Shaping a nanobody against a HicB-like antitoxin domain

A cysteine sat on a strand of this binding site, with acidic side chains on one side of it and an isoleucine on the other. The target was a HicB-like antitoxin of toxin-antitoxin system domain-containing protein, possibly just one domain of it, and the binder was a 125-residue nanobody. All structures and binding effects here were computed, not measured.

Target sequence: MIRTYQYYAIFNFAEDGINVTFPDLPGCITCGDSVDEALLMAKEALELFLDGEPVEDIPPPQWLMPELLNLKDKAYLIEASITYY

Starting nanobody: EVQLVESGGGLVQPGGSLRLSCAASGVTVSTVDIGWFRQAPGKGREFVATHMNHKGGWRTNYADSVKGRFTISRDNAGNSVYLQMNSLRAEDTAVYYCLFIDYRSDGGRRARYYWGQGTQVTVSS

Computed backbone of the complex, before any changes:
């Protein structure tokens, strides 16, 4: 069975690349050297984070309107698909 | 068994400094990604600082609210992680948690997330 999850990630544009965090999933973190790479890394990080969690323990996305406190930050909706056997 | 134990929290006046430590056992600090998070009363747990491997190099990131005041570091010989906190403000008051992410489990296709139990930091005059 495949389940699809969607969470917002915050992309922080730093001097040495892009740092990615998920406000609803503390500890789901990654980075990339470009927006395209960071999007791929965010999807992989989200998949890794969720794959080890029972479905009942996965927090629902509660970040309904991302409020970016830093002008250099952007929010991206990240989708992950998890296969359950 | 992996255990992470935070220490170094306490009560400090605004403008003061604290150094938080995260001592690890059952996992090797040099092989994991690390981070510090905090949770203020009535708020969610927010990222503070991370130090992550990216393409064979280490990348450091700080939340904008702590940039220039906090420094994350590793002590591989002591198997520990630190957060040096300077110029502390009332809004830094929170329980601080360390995080280790170990990608070596299950042939590298799964990650394990280890959290400490937290240490309280209170900044008050």
């Amino acid at each position: 069975m495949i389940r699809t999850y969607q969470y917002y990630a915050i992309f922080n544009f730093a001097e040495d690349g892009i740092n990615v965090t998920f406000p609803d999933l503390p500890g789901c973190i990654t980075c990339g050297d470009s927006v395209d790479e960071a999007l791929l890394m965010a999807k992989e990080a989200l998949e890794l984070f969720l794959d080890g969690e029972p479905v009942e323990d996965i927090p629902p996305p509660q970040w309904l309107m991302p409020e970016l406190l830093n002008l250099k930050d952007k929010a991206y909706l990240i989708e992950a698909s998890i296969t359950y056997y | 068994e992996v255990q992470l134990v935070e220490s170094g929290g306490g009560l400090v006046q605004p403008g003061g400094s604290l150094r938080l430590s995260c001592a690890a056992s059952g996992v090797t600090v040099s092989t994991v990604d690390i981070g510090w998070f905090r949770q203020a009363p009535g708020k969610g747990r927010e990222f503070v600082a991370t130090h992550m491997n990216h393409k064979g190099g280490w990348r450091t990131n700080y939340a904008d609210s702590v940039k220039g005041r906090f420094t994350i570091s590793r002590d591989n010989a002591g198997n520990s992680v630190y957060l040096q906190m300077n110029s502390l403000r009332a809004e830094d008051t929170a329980v601080y948690y360390c995080l280790f992410i170990d990608y070596r489990s299950d042939g590298g296709r799964r990650a394990r997330y280890y959290w400490g139990q937290g240490t309280q930091v209170t900044v008050s005059s």

Numbering runs sequentially along each chain, without an antibody numbering scheme. At the start, the binder's CDR2 lay against the target strand carrying I29, T30 and that cysteine, C31, and reached the acidic D16, D33 and E37. CDR3 met target G27, I29 and a helix bearing L48, F49 and D51, while the framework covered P26, G27, N19 and T21. Each candidate was made from the best design so far, called the baseline, and compared with it.

Candidate 1. R59N was predicted to bind more weakly than the baseline. The binder's R59, in CDR2, had hydrogen-bonded to the backbone of target D16 and G32, rested against C31 and formed a salt bridge with D33. The short, neutral asparagine kept only the C31 contact, which binder M52 now lost. Reach and positive charge both seemed useful here, and R59 stayed.

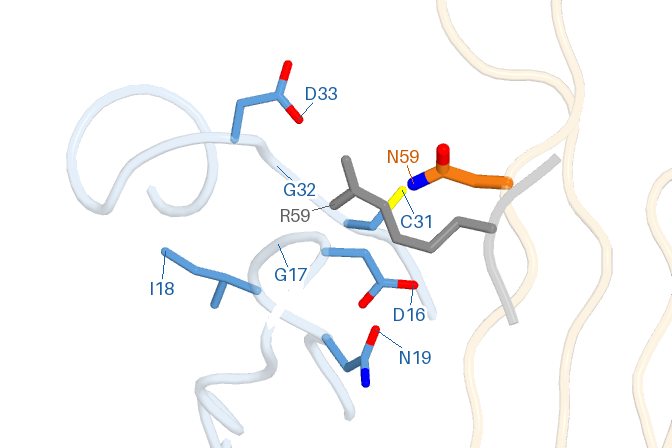
R59N near target D16, C31, G32 and D33, with the old side chain gray, the new one orange and target residues blue. Each close-up shows one of several predicted models, with close polar atoms joined by dashes; the discussion ignores those that don't recur across predictions.

Candidate 2. For predicted binding, Y103V + R110Y + Y113I was very harmful. In the baseline's CDR3, Y103 had leaned on target L48, R110 had paired with D51, and Y113 had covered G27 and F49. The variant could not be placed reliably on the target. Giving up two rings and a charge may have loosened the loop's hold, but no single change could be blamed.

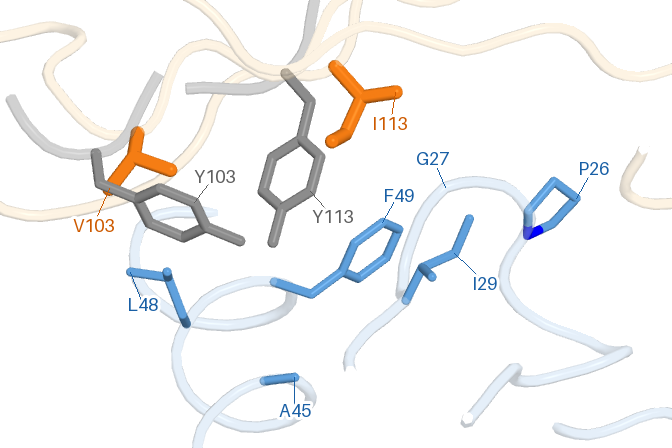
Y113I and Y103V, with target G27, I29, L48 and F49.

Candidate 3. In the model, Y103S made the binder less sticky toward the target. Serine had no lasting contact where the tyrosine ring had met target L48. The salt bridge from binder R110 to D51 also went, as did binder M52's contact with C31, suggesting that the ring helped steady its surroundings. Y103 stayed.

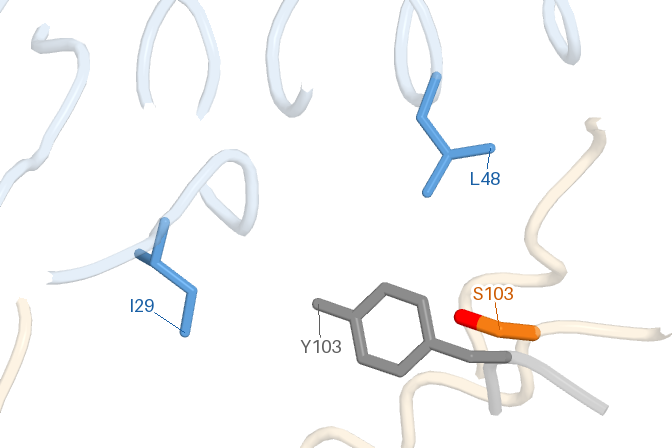
Y103S beside target I29 and L48.

Candidate 4. Here was the deal with T50Y + Y103D + R109G: it was expected to bind about as well as the baseline. In CDR2, Y50 kept threonine's contact with target I29 and added packing and a hydrogen bond to N19, while binder R59 gained a salt bridge to D16. In CDR3, D103 and G109 both lost touch with target L48, which R109 had only grazed. Gains may have offset losses, and none of the changes was kept.

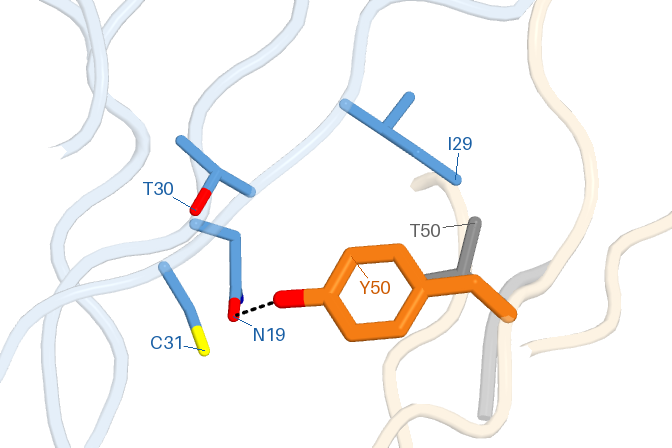
T50Y with target N19, I29, T30 and C31.

Candidate 5. R110M was predicted to bind as strongly as the baseline. Methionine gave up the salt bridge to target D51 and merely brushed L48, while binder R59 picked up a contact with G17. That salt bridge appeared dispensable, perhaps because an exposed charge pair gains little over being surrounded by water. The baseline stood.

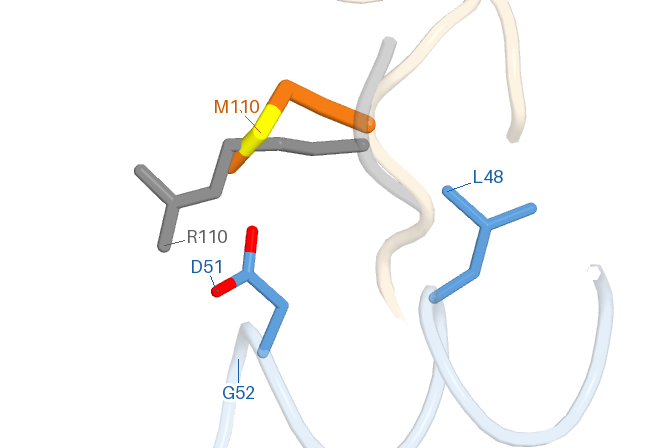
R110M near target L48 and D51.

Candidate 6. For binding to the target, T50F + M52L + S105Y was computed to be beneficial. In CDR2, F50 touched target N19 as well as I29, and L52 held I29 and T30 without methionine's contact with C31. Position 105 in CDR3 had no stable contact before or after. A better nonpolar fit over the strand was plausible, though the credit could not be divided. All three changes entered the new baseline, in which binder H54 hydrogen-bonded to target D33, R59 also paired with D16, and R110 only skimmed the helix.

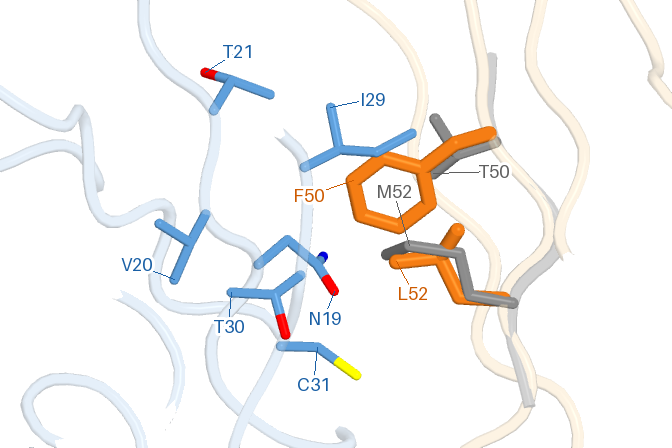
M52L and T50F against target N19, I29, T30 and C31.

Candidate 7. L52I + R109T + R110Y left the binder less sticky in the prediction. Isoleucine, which branches closer to the backbone than leucine, shifted from target I29 and T30 to T30 and C31. T109 grazed L48 as arginine had, and Y110 lost the faint contacts with L48 and D51. Uncovering I29 may have been the cost, although L52I was never tried alone. The changes were dropped.

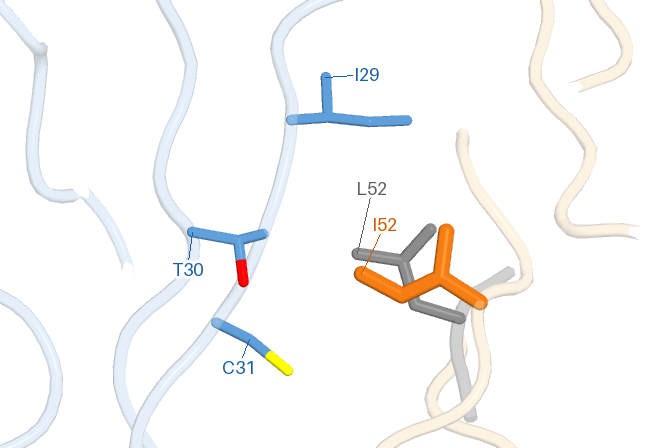
L52I over target I29, T30 and C31.

Candidate 8. The story with R59Y was weaker predicted binding. Tyrosine lay against target D16, G17 and C31 and hydrogen-bonded to N19 and the G17 backbone. However, arginine's salt bridges to D16 and D33 and its backbone bonds to D16 and G32 were gone. Binder H54 also lost its bond to D33, and binder K67 came near the like-charged target K72. New neutral contacts apparently could not replace a positive charge in this acidic patch, so R59 remained.

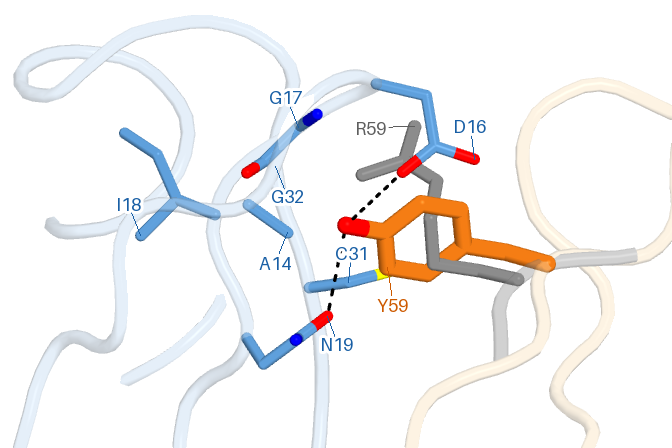
R59Y among target D16, G17, N19 and C31.

Candidate 9. R59F + R109H + R110Y was predicted to bind far more weakly than the baseline. No dependable pose emerged, so the new contacts were unknown. Phenylalanine could supply neither arginine's salt bridges to target D16 and D33 nor its hydrogen bonds. That made R59F the likeliest culprit, since binder R109 and R110 had hardly touched the target.

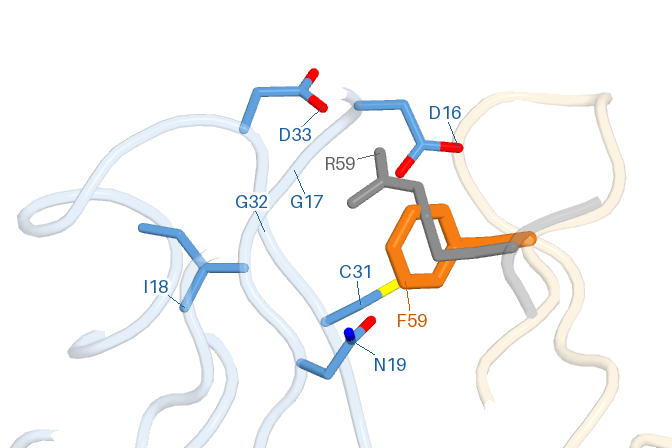
R59F near target D16, C31, G32 and D33.

Candidate 10. For modelled binding, N53L was harmful. Neither asparagine nor leucine at this CDR2 position made a lasting target contact, so the contacts did not explain the result. An effect on the loop's shape was possible, and N53 was retained.

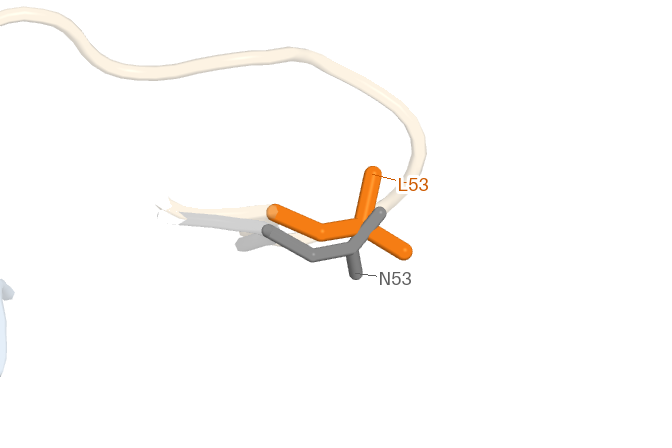
N53L, with no target residue close enough to be drawn.

Candidate 11. K55N + R59N + L99S made the binder far less sticky in the model. Binder K55 had formed salt bridges with target D33 and E37, R59 had paired with D16 and D33, and L99 in CDR3 had rested on G27. The variant had no trustworthy pose. Removing two positive charges from the acidic patch probably hurt, though the smaller, polar S99 could have contributed.

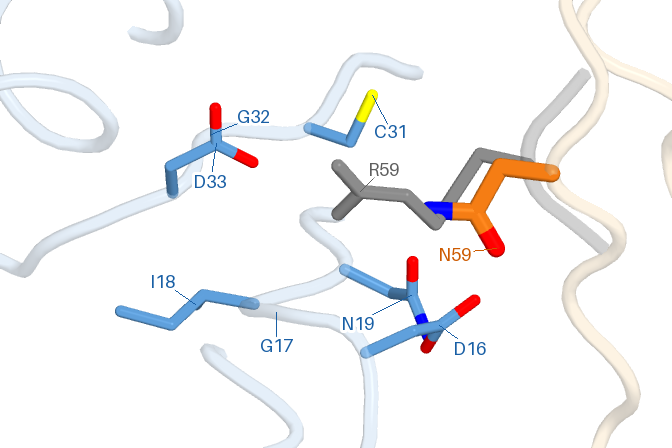
R59N laid onto the earlier design's pose, near target D16, C31, G32 and D33.

Candidate 12. The verdict on R59Q was much weaker predicted binding. Glutamine retained only the contact with target C31, losing the salt bridges to D16 and D33 and the backbone hydrogen bonds. Like asparagine and tyrosine before it, it could donate hydrogen bonds but carried no charge. Polarity alone seemed insufficient, and the baseline kept R59.

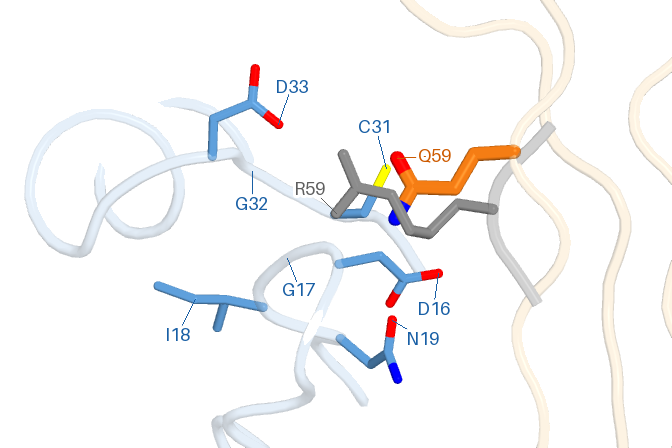
R59Q beside target D16, C31, G32 and D33.

Candidate 13. I101M + R109L + R110Q was expected to bind far more weakly than the baseline. Binder I101, in CDR3, had sat against target I29, whereas the two arginines had only brushed the helix. The model could not settle on a placement for the variant. Flexible methionine may have fitted I29 less well than compact isoleucine, but this combination did not isolate it.

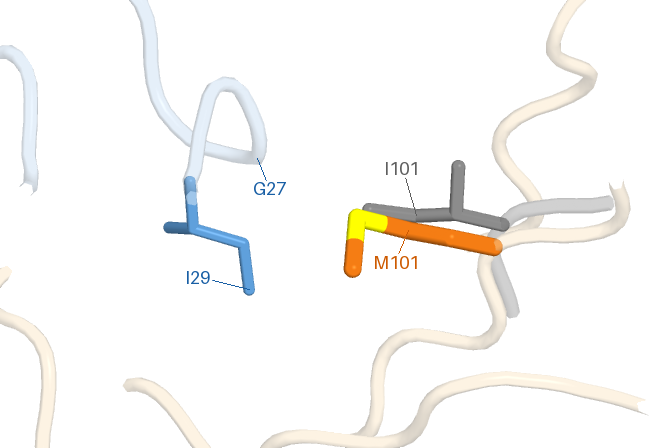
I101M with target G27 and I29.

Candidate 14. For predicted binding, F50L + L52V + H54R was severely harmful. Binder F50 and L52 had together covered target N19, I29 and T30, while H54 had touched C31 and hydrogen-bonded to D33. With no reliable pose, the cause remained open among these CDR2 changes. Adding a positive charge near the acidic patch was apparently not enough to carry them.

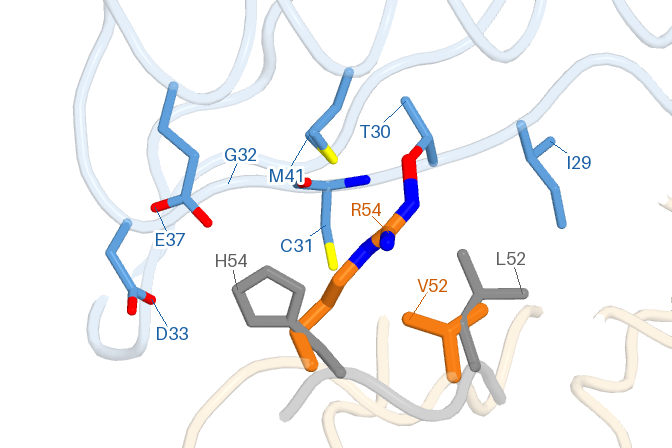
H54R and L52V along target I29, T30, C31 and D33.

Candidate 15. H54Y + K55Y + R59S rendered the binder much less sticky in the prediction. These changes replaced all three CDR2 side chains that had bonded to target D33, including those paired with D16 and E37. The variant's position on the target was too uncertain to read contacts from. Losing the charge match was a likely reason, and the baseline stood.

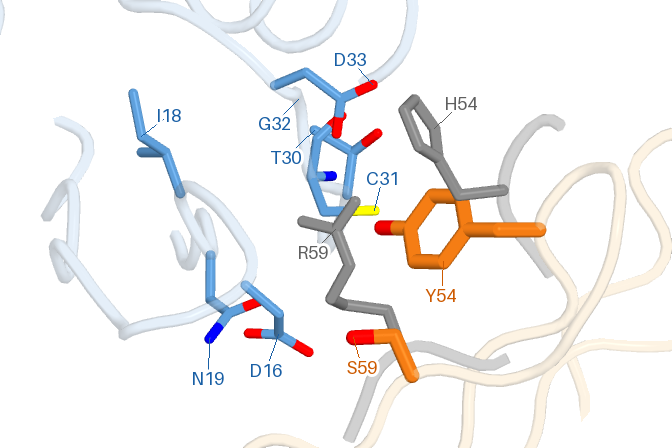
R59S and H54Y laid onto the earlier design's pose, near target D16, C31 and D33.

Candidate 16. Here was the deal with F50S: it was predicted to bind the target better. Phenylalanine had pressed against target N19 and I29, whereas serine just grazed I29, and binder H54 gained packing against D33. Less bulk may have let CDR2 settle more comfortably on the strand. The result also suggested that the ring had not been what helped in candidate 6. F50S joined the baseline.

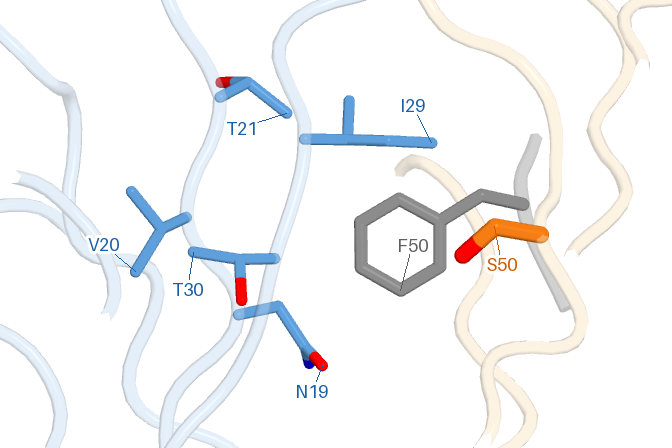
F50S near target N19, T21, I29 and T30.

Candidate 17. I101Y was computed to bind far more weakly than the baseline. Tyrosine lost isoleucine's packing on target I29 and only brushed L48. Binder A111 gained a contact with L48, which evidently did not compensate. The ring was probably too large for the space beside I29, and I101 stayed.

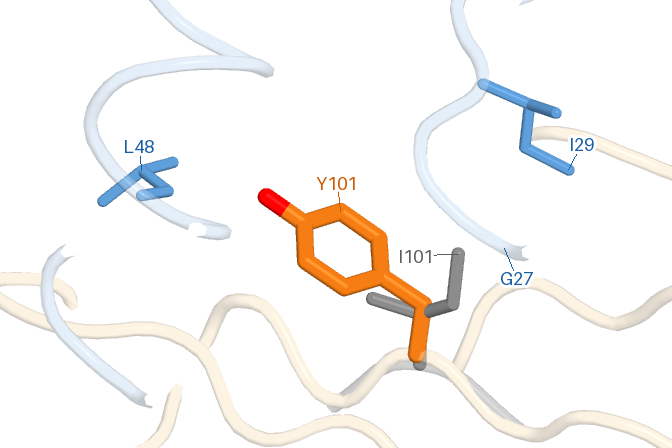
I101Y with target G27, I29 and L48.

Candidate 18. For predicted binding, R109L was inconsequential. Arginine and leucine both barely reached target L48, so this CDR3 position seemed peripheral. That also made R109L an unlikely sole cause of the drop in candidate 13. The change was not kept.

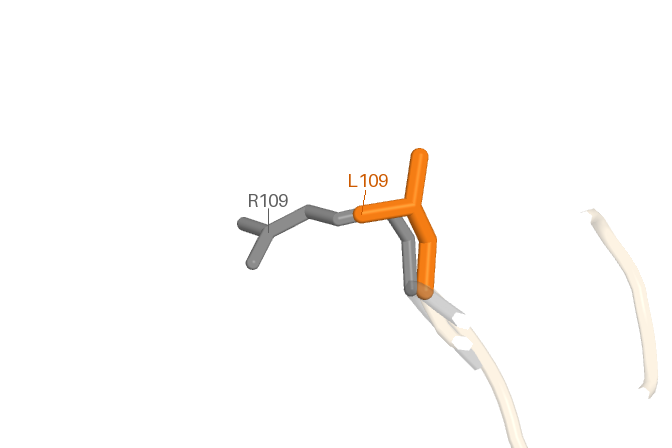
R109L, with no target residue near enough to be drawn.

Candidate 19. In the model, S50T + Y103N + Y113V made the binder far less sticky. T50 restored packing on target I29, but N103 lost L48, and V113 held F49 while losing G27. Binder F37 and W115 also came away from G27, and H54 lost its packing on D33. Shrinking both CDR3 tyrosines may have loosened the whole nonpolar face, though the three effects could not be separated.

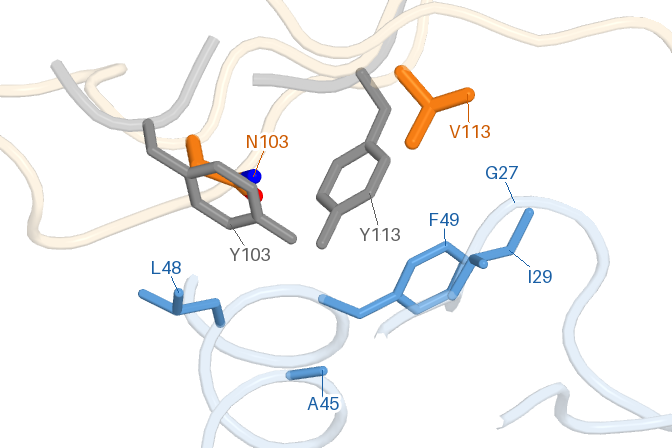
Y113V and Y103N near target G27, L48 and F49.

The best design overall was candidate 16, carrying T50S + M52L + S105Y relative to the start. It was predicted to bind far better than the starting nanobody, with a confidently modelled interface.

Final nanobody: EVQLVESGGGLVQPGGSLRLSCAASGVTVSTVDIGWFRQAPGKGREFVASHLNHKGGWRTNYADSVKGRFTISRDNAGNSVYLQMNSLRAEDTAVYYCLFIDYRYDGGRRARYYWGQGTQVTVSS

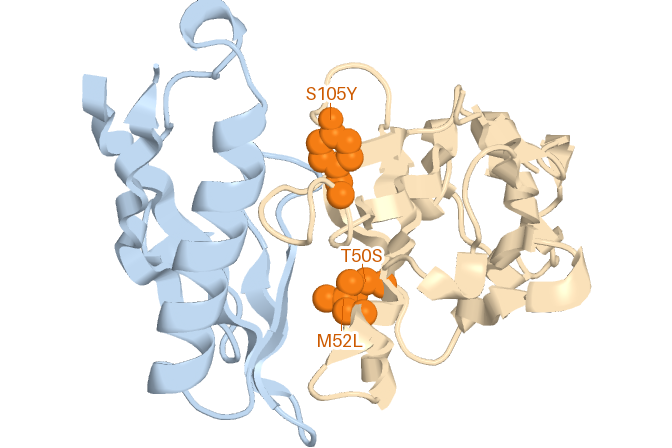
The final complex, with the target pale blue, the binder pale orange and side chains that differ from the start as orange spheres.

For this target, the predictions favored positive charge and hydrogen-bond donors facing the acidic D16, D33 and E37. Binder R59 had the clearest support, since every neutral replacement tried alone lowered predicted binding. Binder K55 and H54 completed that patch, though they were changed only in combinations.

Over target I29, the predictions favored moderately sized aliphatic side chains, I101 and L52, with a small serine preferred to phenylalanine at binder position 50. The best design also kept binder Y103 on target L48 and Y113 on G27 and F49. Binder F37, R45, L99 and W115 lay over target P26 and G27, with F47 on T21 and I29 and N61 bonded to N19, although none of these was tested alone.

Binder positions 109 and 110 each tolerated a nonpolar replacement. The changes the predictions argued against were neutralizing R59, putting a bulky ring at 101, shrinking the CDR3 tyrosines, and replacing N53 with leucine despite its lack of target contact.